# Side-chain changes in a minibinder against a SnoaL-like domain-containing protein

The target is a SnoaL-like domain-containing protein from Cytophagales.

Target sequence: MDSYQAKKLVTDYIEAYNRFDVAGMMAPLHDEVTFRNVAGGEVSLTTHGKAEFQAQAEQAKQYFSQREQRVTDWQIADNRVEVLIDYSAVAAMDFPNGLKTGDTLQLQGKSVFQFADGKIIAIDDIS

Starting binder sequence: QRDPNFKASITMSADNARKIYEEMREKYGFPDELELEFLEDGRGRLVFYNGLMYFAILFDIIEYFRNQ

Modelled complex:
């Protein structure tokens, strides 16, 4: 897969995320996509396939009234894209952890994308 | 912005920020990885740096939902 195509898939995914558009997030995904959240070197969550991803993505729409992944750096290699993300969001609900409706958060993170059959097959969100 | 170890911040009411700050320090003892500041508009801001275990657990939950 050439780098232009890989970058377009990732851009489409991130822009859809920022629009709360789950169908748009799924369009660039492989049927067997895996999603992993990695924190402190440990995988804390994994989904397998589009159905599990879709269920989690639809649920997540209720947590924030505004959300944005802003890419600050691209590292594009053969079959792999890494992005540095400045994330910002506004809470739409009260969370058990003390975050309340209207509170804001800012986070610096990284996402790693891998590809197969012209689609995103793996997403690792690392913090 | 001035610290390369910055990981995250949460802006909230001053009372809630103070409460959470005190709870985290009392429970987990993070002398260097958590800061509390007060903004000019009267709100509080919790700033989290790399290596803060309690924040890492908390942000795993938030980041999990961010990346669906």
């Amino acid at each position: 897969m050439d780098s232009y195509q890989a970058k377009k898939l990732v851009t489409d995914y991130i822009e859809a995320y920022n629009r709360f558009d789950v169908a748009g997030m799924m369009a660039p995904l492989h049927d067997e996509v895996t999603f992993r959240n990695v924190a402190g070197g440990e995988v804390s969550l994994t989904t397998h396939g589009k159905a599990e991803f879709q269920a989690q993505a639809e649920q997540a729409k209720q947590y924030f009234s505004q959300r944005e992944q802003r890419v600050t750096d691209w590292q594009i290699a053969d079959n792999r894209v890494e992005v540095l993300i400045d994330y910002s969001a506004v809470a739409a609900m009260d969370f058990p952890n003390g975050l309340k409706t209207g509170d804001t958060l800012q986070l610096q993170g990284k996402s790693v994308f891998q590809f197969a059959d012209g689609k995103i097959i793996a997403i690792d969100d690392i913090s | 912005q001035r610290d390369p170890n910055f990981k995250a911040s949460i802006t909230m009411s001053a009372d809630n920020a103070r409460k959470i700050y005190e709870e985290m320090r009392e429970k987990y003892g993070f002398p260097d990885e958590l800061e509390l500041e007060f903004l000019e508009d009267g709100r509080g801001r919790l700033v989290f740096y790399n290596g803060l275990m309690y924040f890492a657990i908390l942000f795993d939950i938030i980041e999990y939902f961010r990346n669906q």

All structures and outcomes described here are computational predictions, and none is a laboratory measurement.

## Trial 1: F6E/R66Q

F6E/R66Q is predicted to be detrimental to binding, relative to the starting design, which remains the baseline. Binder F6, in a loop before the first strand, packs against target Q108, whereas R66 in the second helix has no consistent partner. The variant cannot be placed reliably on the target. Trading an aromatic ring for a carboxylate may remove useful packing, but the two changes cannot be separated.

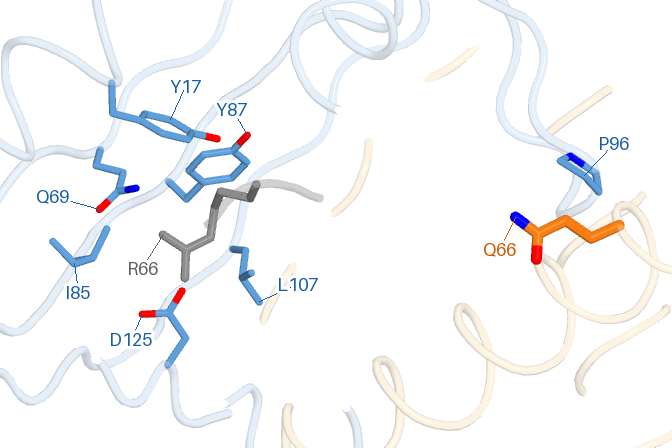
R66Q, with the variant laid onto the earlier pose, is drawn with target Y17, Q69, I85 and Y87, the old side chain in gray, the new in orange and target residues in blue. Here and below, any dashes link polar atoms that lie close in one sampled model; some don't hold up in repeat predictions, and the text doesn't count them.

## Trial 2: L58D/R66K

Introducing L58D/R66K sharply lowers the predicted affinity, and the pair is discarded. Neither of these second-helix residues makes a lasting target contact beforehand, and no dependable complex emerges afterwards, so the contacts offer no explanation. Lysine preserves the charge of arginine, while aspartate puts a charged, helix-disfavoring residue in place of leucine and may disturb the binder's own fold.

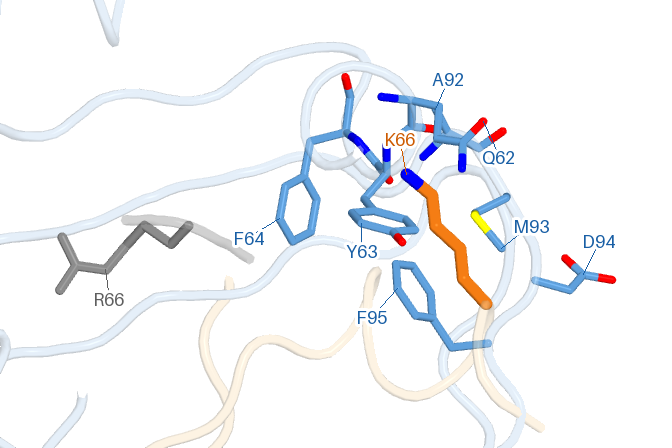
R66K, with the variant laid onto the earlier pose, is shown with target Y63, F64, M93 and F95.

## Trial 3: I57Y

I57Y makes the design a better predicted binder and becomes the baseline. The isoleucine, in the second helix, has no stable contact with the target. Tyrosine both packs against and hydrogen-bonds to N97, in a target loop, and the binder shifts its pose. The larger, partly polar side chain plausibly suits an exposed asparagine, although the repositioning may also contribute.

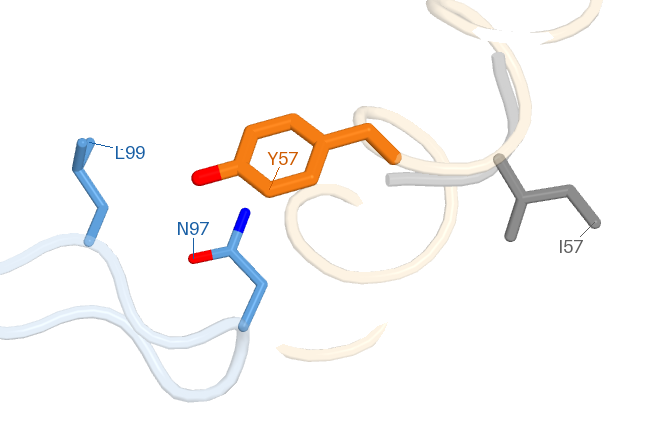
I57Y is shown with target N97 and L99, the old binder laid onto the new pose.

## Trial 4: F65Y/R66L

F65Y/R66L seems to hurt binding in the prediction and is not kept. Binder F65 rests against target Y63 and F95, and tyrosine retains both while adding M93. At position 66, a glancing contact with target S44 gives way to equally faint ones with L45 and Q56. Binder I62 meanwhile loses its packing on target S44. The added hydroxyl may sit poorly among largely nonpolar neighbors, but the leucine could equally be responsible.

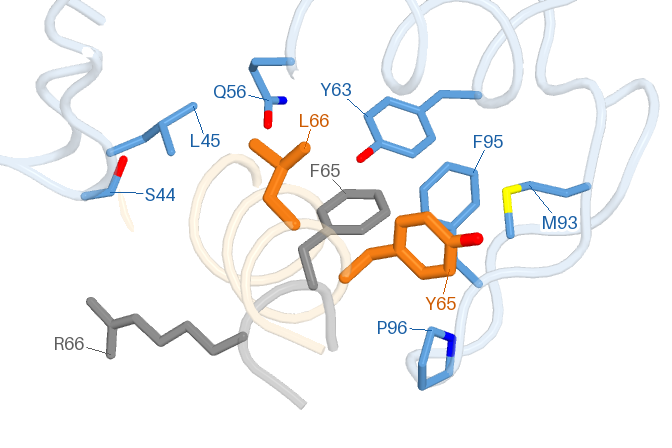
F65Y/R66L is shown with target S44, L45, Q56, Y63, M93 and F95.

## Trial 5: I10V/F55L

Grafting I10V/F55L onto the baseline greatly loosens its modelled grip, so the baseline stands. Binder I10, in the first strand, packs on target L105, and F55, in the second helix, lies against target A39 and G40. With both side chains reduced, the binder finds no convincing placement. A flat ring may cover the small alanine and glycine better than leucine can, though this trial isolates neither change.

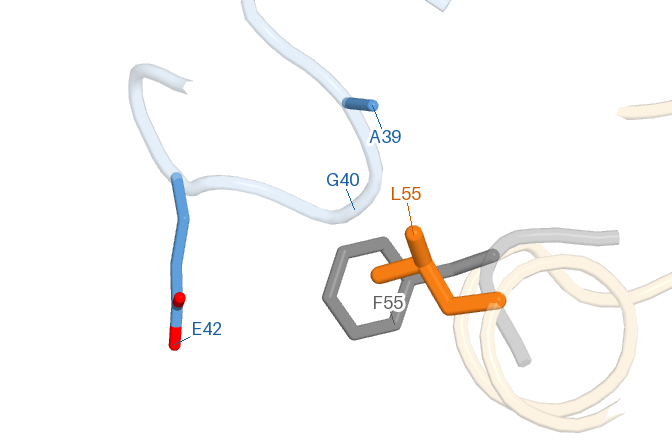
F55L is shown with target A39, G40 and E42.

## Trial 6: F6H

In predicted binding, F6H makes the design inferior to the baseline, and it is set aside. Histidine does not maintain the loop phenylalanine's packing on target Q108, or any other regular contact. The pose shifts, and binder I62 comes away from target S44. Since this change is made alone, it suggests that the position favors a hydrophobic ring over a smaller polar one, in keeping with the earlier result involving glutamate.

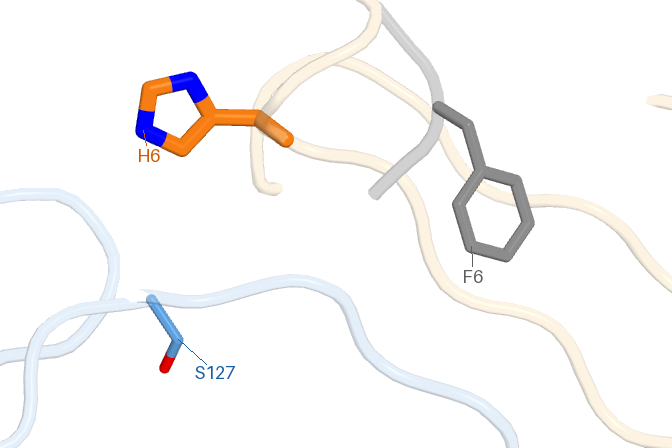
F6H is shown with target S127, the old binder laid onto the new pose.

## Trial 7: S9K/R45Y

S9K/R45Y is predicted to be strongly detrimental to binding and is dropped. Binder S9, in the first strand, shares a backbone hydrogen bond with target Q106, which R45 in the third strand only brushes. The variant has no reliable pose. Lysine can in principle make the same backbone bond, so the cause may be crowding by the new side chains around target Q106.

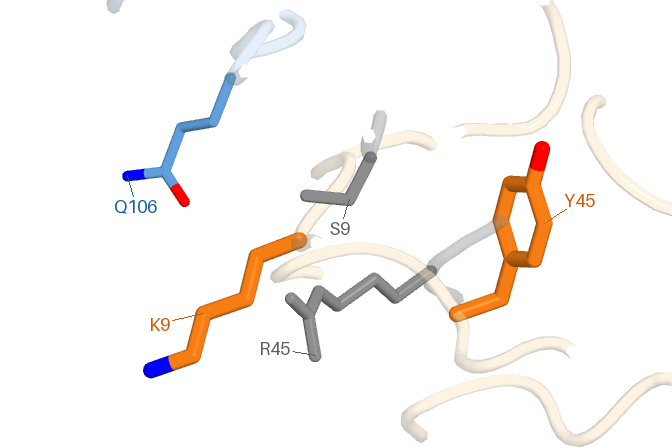
S9K/R45Y is shown with target Q106.

## Trial 8: K7Q/T11L

Introducing K7Q/T11L markedly lowers the computed affinity, and neither change is retained. Binder K7 and T11 hold opposite ends of a strand pairing, through backbone hydrogen bonds to target Q108 and T104 respectively. Once they are replaced, the complex is no longer modelled with confidence. Losing the lysine's charge could matter, as could losing threonine's β-branching, which favors an extended strand.

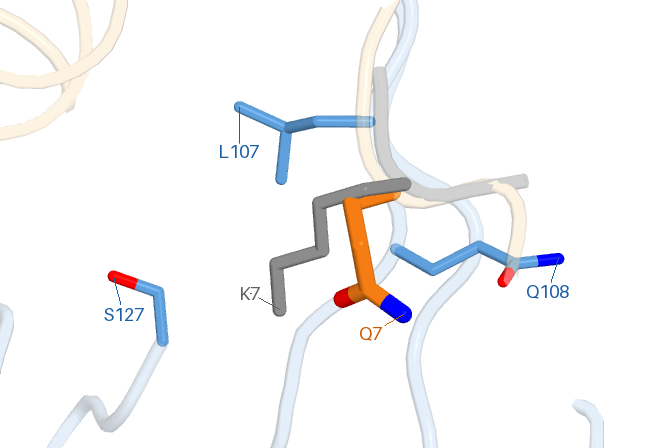
K7Q is shown with target L107, Q108 and S127.

## Trial 9: I20L

Relative to the baseline, I20L yields a poorer predicted binder and is not adopted. Binder I20, in the first helix, packs against G98 of the target loop, whereas leucine only grazes target N97. The contact between binder I62 and target S44 also disappears. The two side chains are isomers, so shape is the likely issue: glycine has no side chain to meet the binder, and isoleucine apparently fits its backbone more closely.

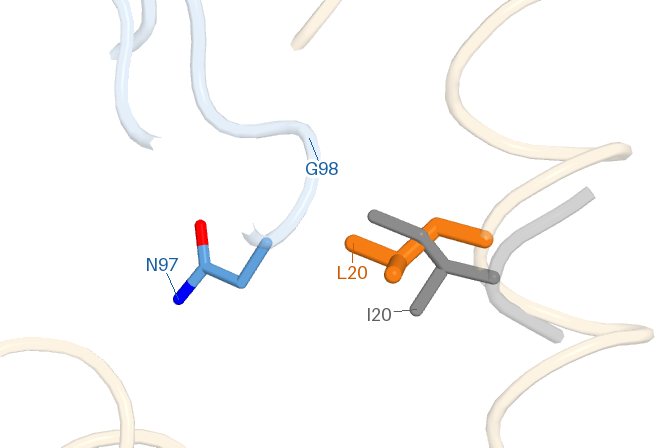
I20L is shown with target N97 and G98.

## Trial 10: M12Q/Y64S

M12Q/Y64S appears to hurt predicted binding badly, leaving the baseline as it is. Binder M12, in the first strand, packs on target D103, and Y64, in the second helix, covers target M93 and P96. No trustworthy pose remains after the changes. Serine is too small to replace a ring against methionine and proline, which may account for the loss, but the more polar glutamine may share in it.

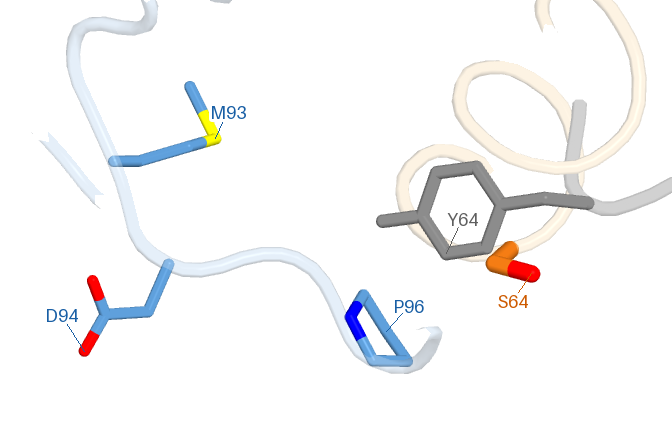
Y64S is shown with target M93, D94 and P96.

## Trial 11: L58M/F65L

Grafting L58M/F65L onto the baseline greatly improves its predicted grip, and both changes are carried forward. Binder L58 only skims target A39 and S127, and methionine has no persistent target contact. At position 65, leucine keeps the packing on target Y63 but gives up F95. The gains lie elsewhere along the second helix: binder Y57 acquires a backbone hydrogen bond to target N97, and binder D60 packs against the same residue. The pair may let the helix settle more favorably against the loop, though neither change can be credited alone.

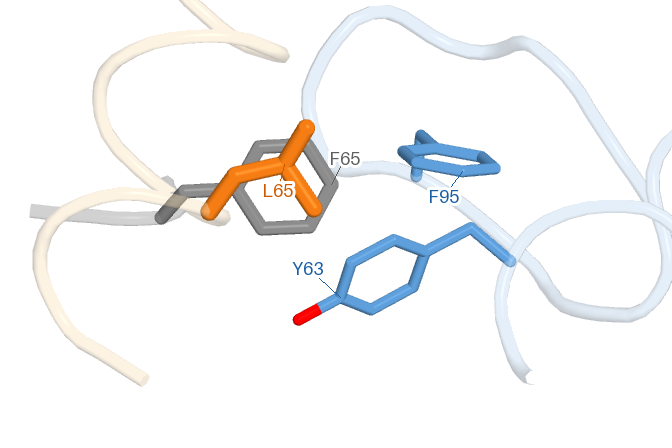
F65L is shown with target Y63 and F95.

## Trial 12: T11V

T11V leaves the design on par with the baseline in predicted binding, and threonine is retained. Both residues make the same backbone hydrogen bond from the first strand to target T104. Valine matches threonine in size and branching but lacks its hydroxyl, which therefore appears dispensable.

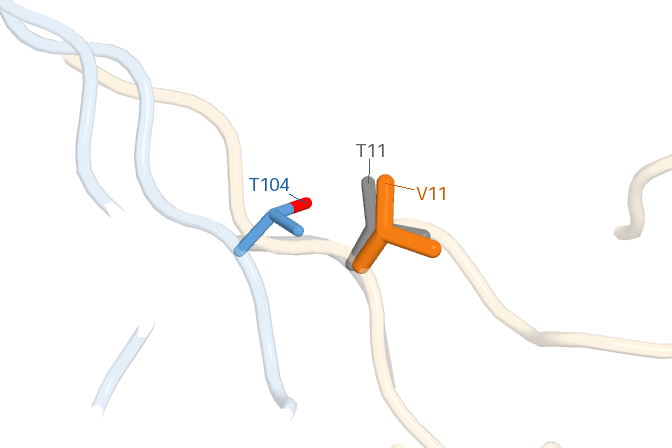
T11V is shown with target T104.

## Trial 13: R2K/D60F

R2K/D60F is expected to be highly detrimental to binding and is not carried forward. Neither residue at position 2, in the binder's opening loop, holds a steady contact. In the second helix, phenylalanine keeps the aspartate's packing on target N97 and adds P96, while binder I61 gains target L99. However, binder F6 moves from target Q108 to L107, and binder K7 loses a hydrogen bond to the Q108 backbone. Extra packing at the target loop may come at the expense of the strand contacts, although which change causes this is unresolved.

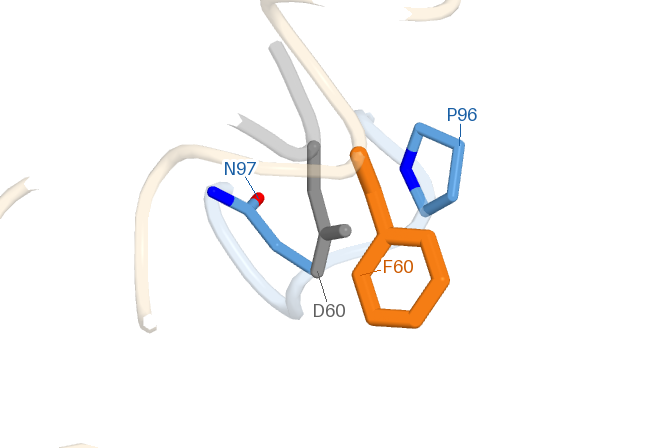
D60F is shown with target P96 and N97.

## Trial 14: I10V/I61V

Introducing I10V/I61V raises the predicted affinity, and this design becomes the baseline. Binder V10 keeps target L105 and adds L99, while V61, in the second helix, keeps target F95 and N97 and adds P96. Binder D60 loses its packing on target N97. Each side chain is one carbon smaller yet reaches more of the target, suggesting that the loop can approach more closely. That I10V is accommodated here points to F55L as the likelier liability in trial 5, although the baselines differ.

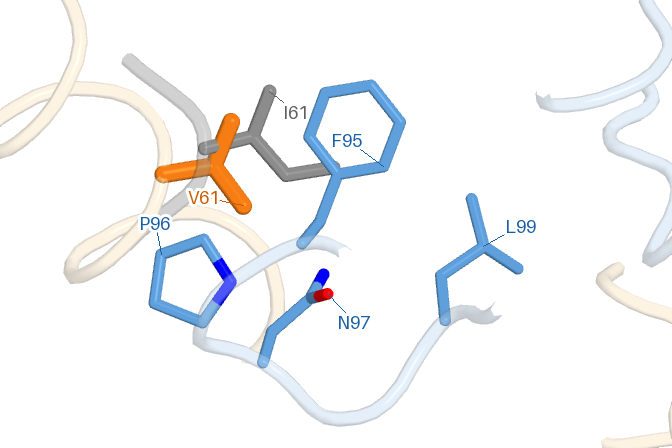
I61V is shown with target F95, P96, N97 and L99.

## Trial 15: Y57L

Y57L makes the design a much poorer predicted binder, so tyrosine stays. Leucine preserves both the backbone hydrogen bond and the packing with target N97, and these local contacts do not explain the decline. Farther away, binder K7 loses its packing on target L107 and a hydrogen bond to the Q108 backbone, and binder V10 loses target L99. Tyrosine now outperforms both isoleucine and leucine, perhaps because its ring helps set the position of the whole binder.

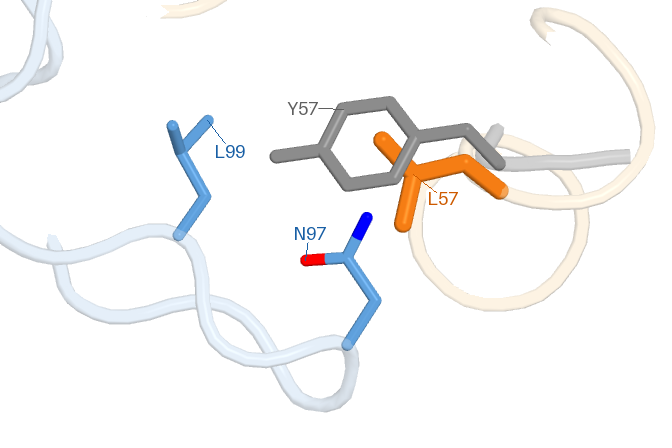
Y57L is shown with target N97 and L99.

## Trial 16: I20Q

I20Q seems to weaken modelled binding and is not kept. The isoleucine's packing from the first helix onto target G98 dwindles to marginal contact with N97 and G98. As with leucine, the replacement apparently fails to reproduce a close fit against the loop backbone.

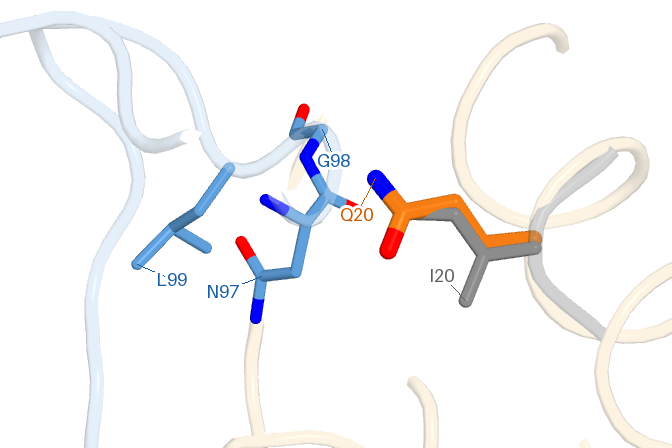
I20Q is shown with target N97, G98 and L99.

## The design carrying I10V/I57Y/L58M/I61V/F65L

The best design is that of trial 14, which is predicted to bind far better than the starting design and has a confidently modelled interface.

Final binder sequence: QRDPNFKASVTMSADNARKIYEEMREKYGFPDELELEFLEDGRGRLVFYNGLMYFAYMFDVIEYLRNQ

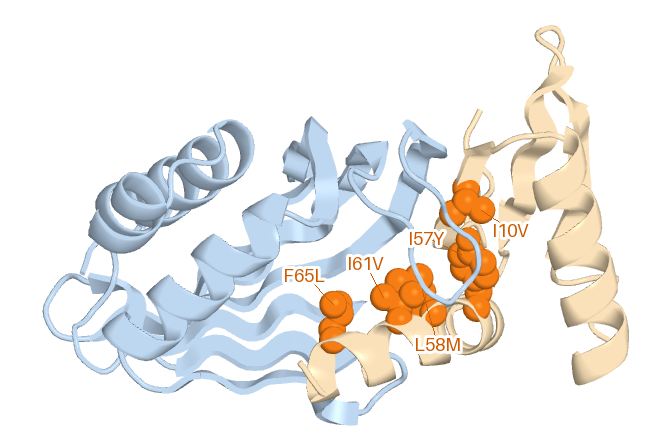
The whole final complex is shown with the target in pale blue, the binder in pale orange and the side chains that differ from the start as orange spheres.

## What the predictions favor

The predictions favor a binder that pairs a strand with the target while enclosing the adjacent loop. Binder K7, S9 and T11 supply backbone hydrogen bonds to target Q108, Q106 and T104, and either threonine or valine serves at position 11. A hydrophobic ring at binder position 6 suits target Q108. In the final model, binder R2 also forms a salt bridge with target D86, though it lies near the like-charged R70.

Around the target loop from F95 to L99, the preferred binder residues are isoleucine at 20 against G98, tyrosine at 57 against N97, and the compact valines at 10 and 61, tested together. Methionine at 58 and leucine at 65 are likewise favored as a pair, with the leucine against target Y63. Binder F55, over target A39 and G40, and Y64, on target P96, appear worth preserving, although that evidence comes only from paired changes.

The predictions argue against polar residues at position 6, leucine or glutamine at 20, aliphatic residues in place of Y57 and, less certainly, aspartate at 58 or a bulky ring at 60. Added loop contacts are not favored when the hold on target Q108 weakens with them.